The target was a GNAT family acetyltransferase from Staphylococcus aureus.

Target sequence: MENIEHNYLNNGGQFWLAINNHQNIVGTIGLIRLDNNMSALKKMFVDKGYRNLKIGKKLLDKVIMTCKEQNIDGIYLGTIDKFISAQYFYSNNGFREIKRGDLPSSFPKLDVDNRFYYRNLKD

Starting nanobody: QLQLVESGGGLVQAGGSMRLSCAASGFIDDYIMGWHRQAPGKQRELVAKIVGGYTNYDDSVKGRFTISRDNTKNTVYLQMNSLKVEDTAVYYCAAALLDGGSSLTYWGQGTQVTVSS

In silico complex, binder last:
Amino acid sequence: MENIEHNYLNNGGQFWLAINNHQNIVGTIGLIRLDNNMSALKKMFVDKGYRNLKIGKKLLDKVIMTCKEQNIDGIYLGTIDKFISAQYFYSNNGFREIKRGDLPSSFPKLDVDNRFYYRNLKD
Amino acid sequence: QLQLVESGGGLVQAGGSMRLSCAASGFIDDYIMGWHRQAPGKQRELVAKIVGGYTNYDDSVKGRFTISRDNTKNTVYLQMNSLKVEDTAVYYCAAALLDGGSSLTYWGQGTQVTVSS
Repeated sequence: MENIEHNYLNNGGQFWLAINNHQNIVGTIGLIRLDNNMSALKKMFVDKGYRNLKIGKKLLDKVIMTCKEQNIDGIYLGTIDKFISAQYFYSNNGFREIKRGDLPSSFPKLDVDNRFYYRNLKD
Repeated sequence: QLQLVESGGGLVQAGGSMRLSCAASGFIDDYIMGWHRQAPGKQRELVAKIVGGYTNYDDSVKGRFTISRDNTKNTVYLQMNSLKVEDTAVYYCAAALLDGGSSLTYWGQGTQVTVSS
């Protein structure tokens, strides 16, 4: 059984880890706060051997729950066009693709990111 | 492109210590950082990785090696203690983005570590 741990990074970001029974990291997801009550998702990864175990969904659900607890209105993310499975995952989980110009100025762009997504969390 | 430059390798006697550094040309916060090594005639193997303050080690180095990162300096370290001749290898720094079934990995050029008896 994988355990999900929640931690804060030295830079003020939030981070979740999925850890297997052998204390190996099998998945991660991160979140940082942006201006105007928005947030940015930091890179999600799931170990190749764990992709069929819904670890990615479990990690994202933890992020969403935290966002709702903190009254965060939305989540932005960037990813790489070659990461096809990640893009489907985000689309299947309430994210829609947006243009680079739709990103808030406070968004921490990673130079390799070329596809962008947004999920609204307002009711 | 993220560039990675390893340093700190060299010759050390068995039982000794050495610290490797890996300087990145940009922010490493979002990467899985790791150290790999390749001995002559052998496959490259993972030695240690660090994600969000959590670390994993190959069994052969547990208790002797420590990986750490300083995101403000975009640098990753490998502290190697109680070195053995079997630790002799070229050590490579790696920065990986893994998402879904795809990966993007940047590699350094490597630094030689030679442990003499």

Every gain, loss or lack of change described here, like every structure, was computed rather than measured.

Round one combined p.Gly52Val and p.Asn56Tyr in CDR2 with p.Gly100Ala in CDR3 (numbered sequentially along the chain). Asn56 had hydrogen-bonded to the target backbone at Gln23 and Ile25, while both glycines only grazed the surface. Predicted affinity rose, and this became the working design. Val52 met the target's Phe15 and Thr28, Tyr56 lay against its Ile25, and Ala100 reached its Ala86, Phe89 and Met44 backbone. Added nonpolar contact may have helped, though no single substitution could be credited.

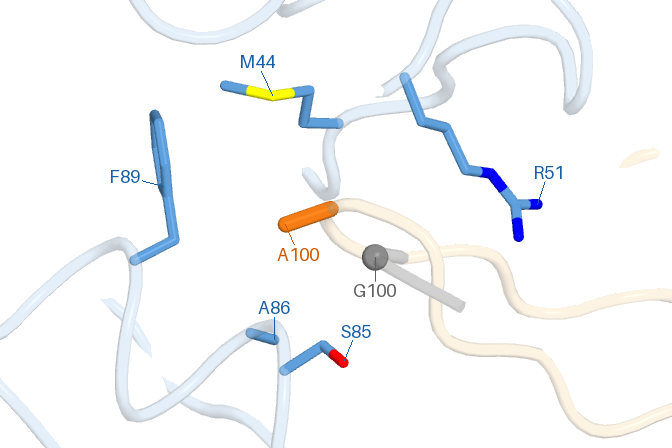
The p.Gly100Ala site, with the old residue gray, the new one orange and target residues, including Met44, Ala86 and Phe89, blue. Dashes in these pictures mark polar contacts in a single prediction; some don't hold up in repeat predictions, and the text doesn't count them.

Round two tried p.Asp99Ser in CDR3. The aspartate had touched target Lys43, Phe83 and Ala86 and hydrogen-bonded to Met44, Thr79 and Tyr90. Predicted affinity was higher, so serine stayed. The nanobody shifted, and Ser99 kept only the backbone bond to target Met44. Removing a charge from largely nonpolar surroundings probably outweighed the lost bonds.

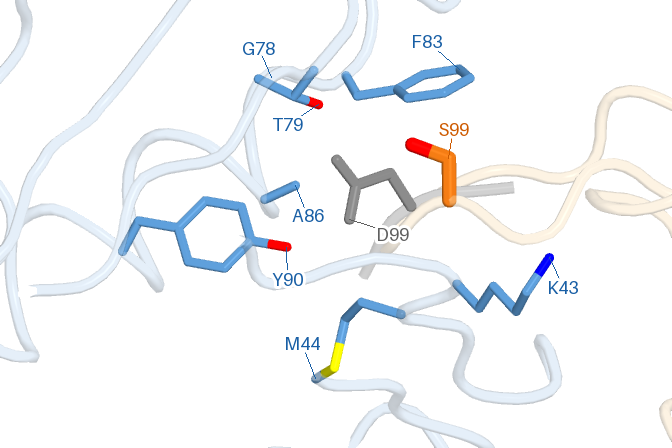
Substitution p.Asp99Ser among target Met44, Thr79, Phe83 and Tyr90.

Next came p.Tyr54Ile in CDR2, where tyrosine had rested on target Leu17, Ile19 and Ile25 and bonded to the Gln23 backbone. Predicted affinity fell sharply, and tyrosine was retained. The variant could not be placed reliably on the target; perhaps isoleucine lacked the ring's reach.

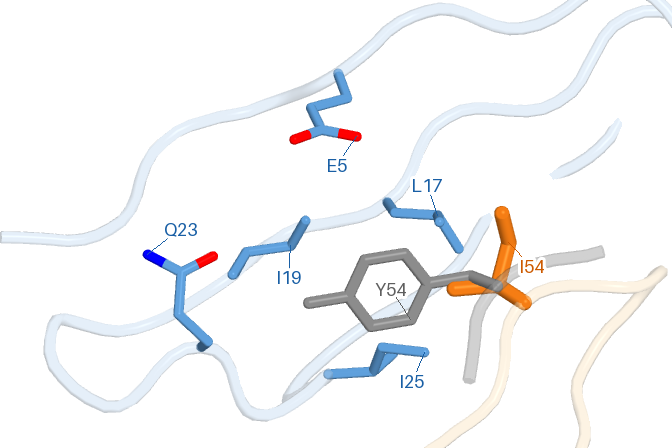
Substitution p.Tyr54Ile near target Leu17, Ile19 and Ile25.

Round four joined p.Val52Thr, p.Tyr54Lys and p.Ala100Ile. On the target, the valine had contacted Asn7, Leu9 and Phe15, the tyrosine the Leu17 patch, and the alanine Met44. Predicted affinity was lower, and none was kept. In a shifted pose, Ile100 gained nonpolar neighbors and Thr52 held target Phe15, but Lys54 found no stable partner. Lost aromatic packing was one possible cause.

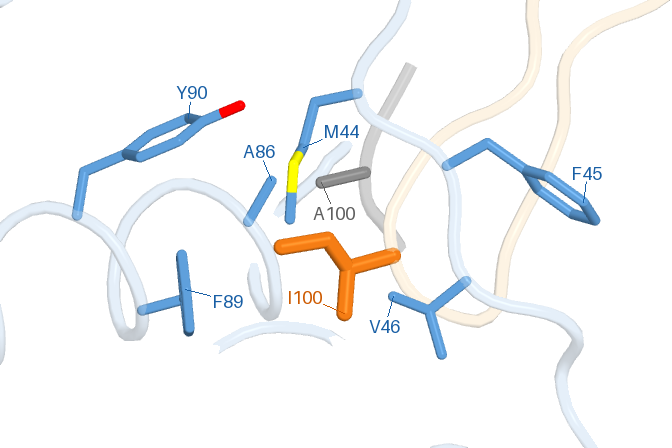
Substitution p.Ala100Ile beside target Met44, Val46, Ala86 and Phe89.

In round five, p.Ile32Leu altered a CDR1 residue that sat against target Phe45. Predicted affinity rose, and leucine entered the working design. It only brushed target Ile25 and Phe45, while the binder's Val51 gained contact with target Thr28. These small changes did not clearly explain the gain.

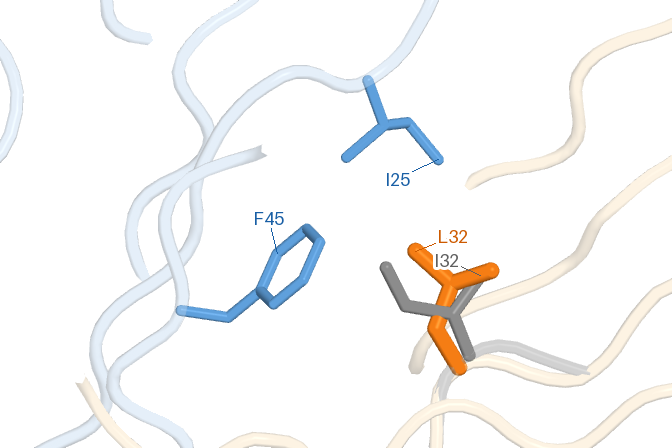
Substitution p.Ile32Leu with target Ile25 and Phe45.

Round six brought p.Asp29Lys in CDR1 together with p.Leu97Trp and p.Ser99Trp in CDR3. Asp29 had formed a salt bridge with the target's Lys43, Leu97 had skimmed its Phe45, Ile80 and Phe83, and Ser99 had engaged its Met44 and Phe83. Predicted affinity was far lower, and the set was dropped. The tryptophans found target Ile80, Phe83 and Val112, but the salt bridge vanished, as did the binder's Ala100 bond to target Met44. Charge repulsion, bulk or both may have been responsible.

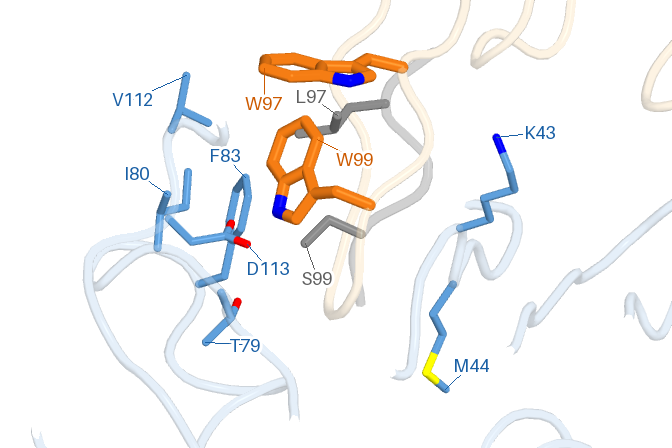
Substitutions p.Ser99Trp and p.Leu97Trp near target Ile80, Phe83 and Val112.

Round seven made p.Leu98Ile in CDR3, where leucine had leaned on target Lys43 and Phe45. Predicted affinity fell steeply, so leucine remained. Isoleucine kept both contacts and even added a backbone bond to target Met44, but the binder's Ala100 and Gly101 lost interactions. Branching nearer the backbone may have disturbed the loop.

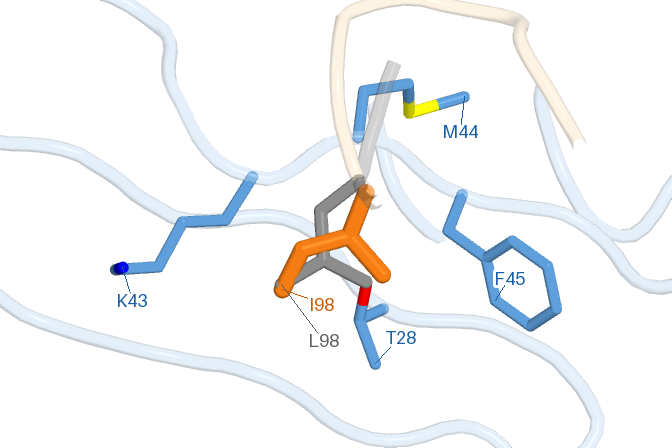
Substitution p.Leu98Ile beside target Lys43, Met44 and Phe45.

Round eight grouped p.Val52Gln, p.Leu97His and p.Ser103Gly. The valine had pressed against target Leu9 and Phe15; the two CDR3 residues made only glancing contacts. The result was lower predicted affinity, and the working design stood. Gln52 preserved valine's partners, but the binder's Ser99 and Ala100 lost their backbone bonds to target Met44, and its Asp29 lost the salt bridge. Those indirect losses plausibly mattered.

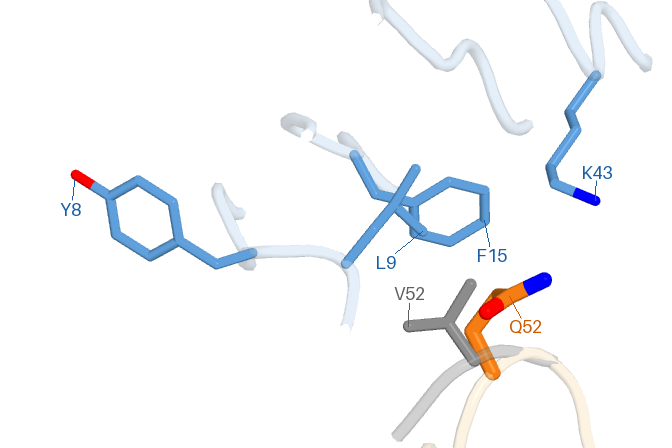
Substitution p.Val52Gln near target Leu9 and Phe15.

In round nine, p.Asp29Tyr replaced the aspartate paired with target Lys43. Predicted affinity fell, and the substitution was discarded. Tyrosine lay along that lysine and kept the backbone hydrogen bond, suggesting that packing could not make up for the negative charge.

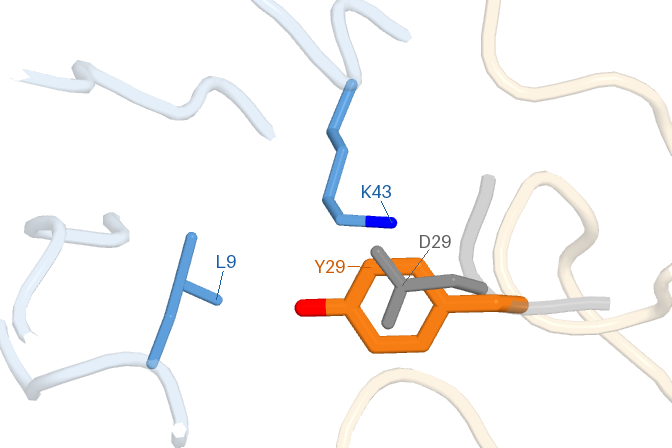
Substitution p.Asp29Tyr with target Leu9 and Lys43.

Round ten, p.Leu98Gln, returned to the leucine against target Lys43 and Phe45. Predicted affinity was much lower, and leucine stayed. Glutamine held only Phe45, the pose moved, and the binder's Lys49 and Val51 lost contacts in CDR2. A polar amide was probably a poor replacement for leucine's nonpolar shape.

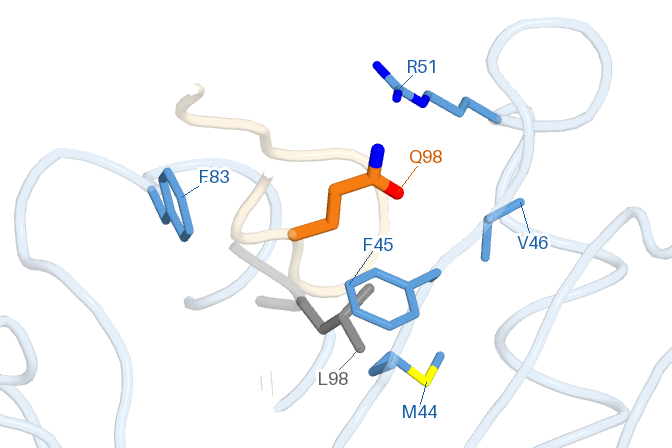
Substitution p.Leu98Gln near target Met44 and Phe45, with the old binder laid onto the new pose.

Round eleven tested p.Leu97Val, at a residue in light contact with target Phe45, Ile80 and Phe83. Predicted affinity fell, and valine was not adopted. It was just as loosely engaged, grazing target Phe45 and Val112, so the local contacts offered little explanation.

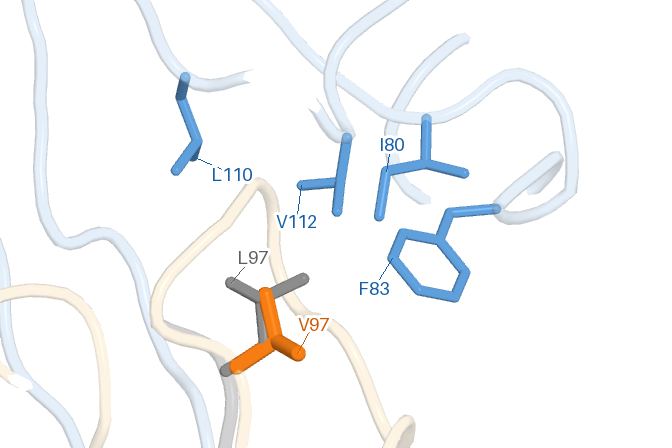
Substitution p.Leu97Val among target Ile80, Phe83, Leu110 and Val112.

With p.Leu98Tyr, round twelve put a ring where leucine had met target Lys43 and Phe45. A large fall in predicted affinity left the working design unchanged. Tyrosine retained Phe45, but the binder lost its Asp29 salt bridge and its Lys49 hydrogen bonds to target Asn24 and Ile25. Touching Phe45 was apparently insufficient without leucine's particular shape.

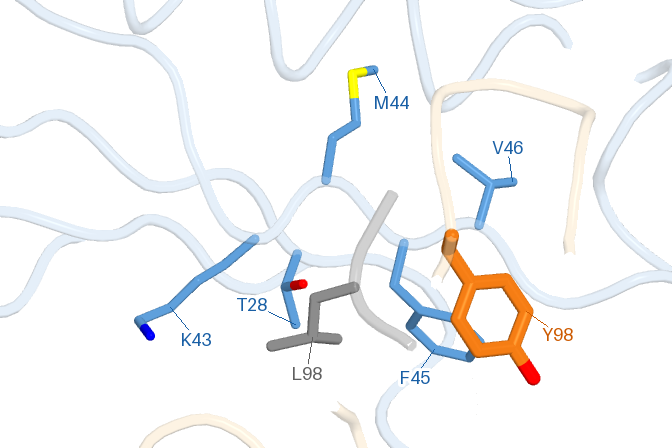
Substitution p.Leu98Tyr beside target Thr28, Lys43 and Phe45.

Round thirteen introduced p.Ser99Phe, where serine had touched target Phe83 and bonded to the Met44 backbone. Predicted affinity rose, and phenylalanine was carried forward. The pose shifted, and the ring settled among target Met44, Val46, Leu53, Phe83, Ser85, Ala86 and Phe89. Filling this mostly hydrophobic pocket likely repaid the lost backbone bonds to Met44. The earlier tryptophan, accompanied by other substitutions, had instead lain against target Ile80 and Phe83.

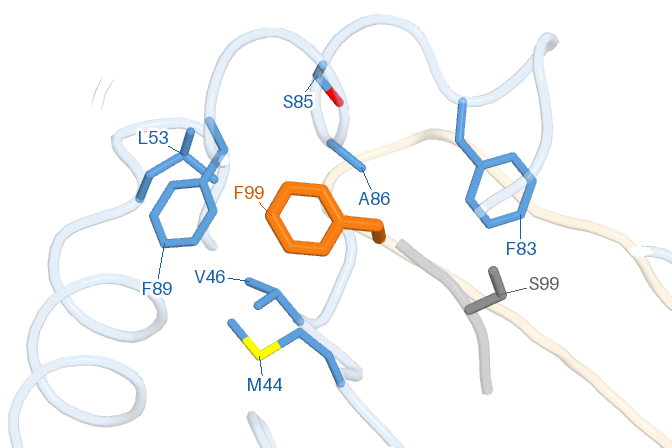
Substitution p.Ser99Phe among target Met44, Val46, Phe83 and Phe89, with the old binder laid onto the new pose.

Round fourteen combined p.Tyr54Lys, p.Ala96Leu and p.Ser103Met. The tyrosine had covered target Phe15 and Leu17, while the alanine and serine had just reached Phe45 and Phe83, respectively. Predicted affinity was far lower, and all three were rejected. In the altered pose, Met103 met target Thr28 and Phe45, but Lys54 and Leu96 made scant contact, and the binder's Lys49 lost its hydrogen bonds. A loosened CDR2 was a plausible cause.

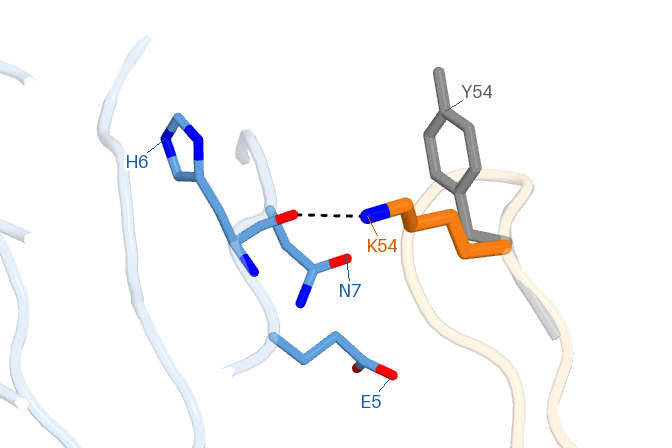
Substitution p.Tyr54Lys near target Glu5, His6 and Asn7, with the old binder laid onto the new pose.

Round fifteen applied p.Val52Gly, p.Leu98Gly and p.Phe99Asp. On the target, the valine had contacted Phe15 and Lys43, the leucine Phe45, and the phenylalanine the hydrophobic pocket. Predicted affinity fell heavily, and none was retained. The glycines hardly reached the target, while Asp99 recovered its earlier hydrogen bonds. These presumably could not offset so much lost nonpolar packing.

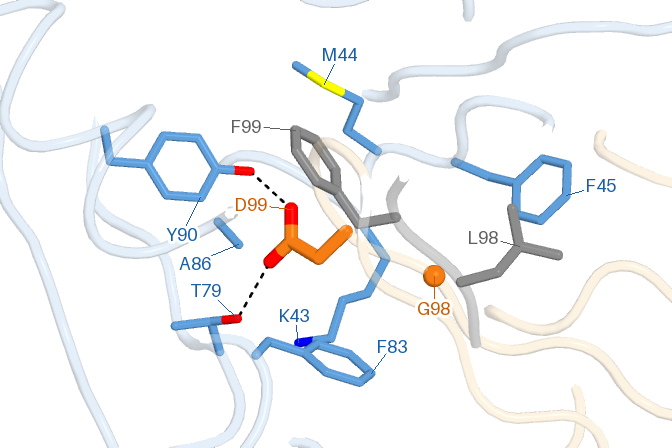
Substitutions p.Phe99Asp and p.Leu98Gly near target Phe45, Thr79, Phe83 and Tyr90.

Round sixteen made p.Asp30Tyr in CDR1, where aspartate had formed salt bridges with target Lys42 and Lys43. Predicted affinity was much lower, so aspartate stayed. No dependable binding arrangement emerged, but losing the charge beside two lysines was a reasonable explanation.

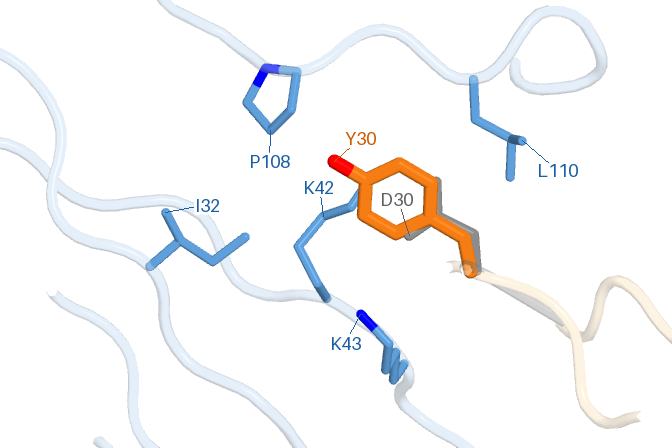
Substitution p.Asp30Tyr near target Lys42 and Lys43, with the variant laid onto the earlier design's pose.

The best design overall came from round thirteen, with predicted affinity far higher than at the start. Relative to the starting nanobody, it carried p.Ile32Leu, p.Gly52Val, p.Asn56Tyr, p.Asp99Phe and p.Gly100Ala.

Final sequence: QLQLVESGGGLVQAGGSMRLSCAASGFIDDYLMGWHRQAPGKQRELVAKIVVGYTYYDDSVKGRFTISRDNTKNTVYLQMNSLKVEDTAVYYCAAALLFAGSSLTYWGQGTQVTVSS

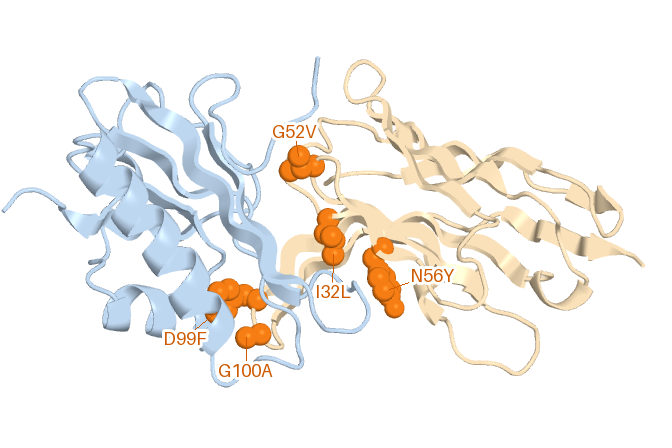
The final complex, with the target pale blue, the binder pale orange and side chains that differ from the start as orange spheres.

The predictions favored a largely hydrophobic interface supported by acidic residues in CDR1. In CDR3, they preferred phenylalanine at 99 for the target pocket around Met44, Phe83 and Phe89, and leucines at 97 and 98 beside target Phe45. In CDR1, they favored Leu32 by the same ring and aspartates at 29 and 30 facing the target's lysine pair. In CDR2, they favored Tyr54 against target Phe15 and Leu17; Val52 and Tyr56, along with Ala100 in CDR3, gained support only as a group. The binder's Lys49, Val51 and Leu104 also carried contacts but were never varied. The predictions argued against removing either CDR1 charge, giving up the ring at 54, placing aspartate at 99, or replacing Leu98, even with its isomer.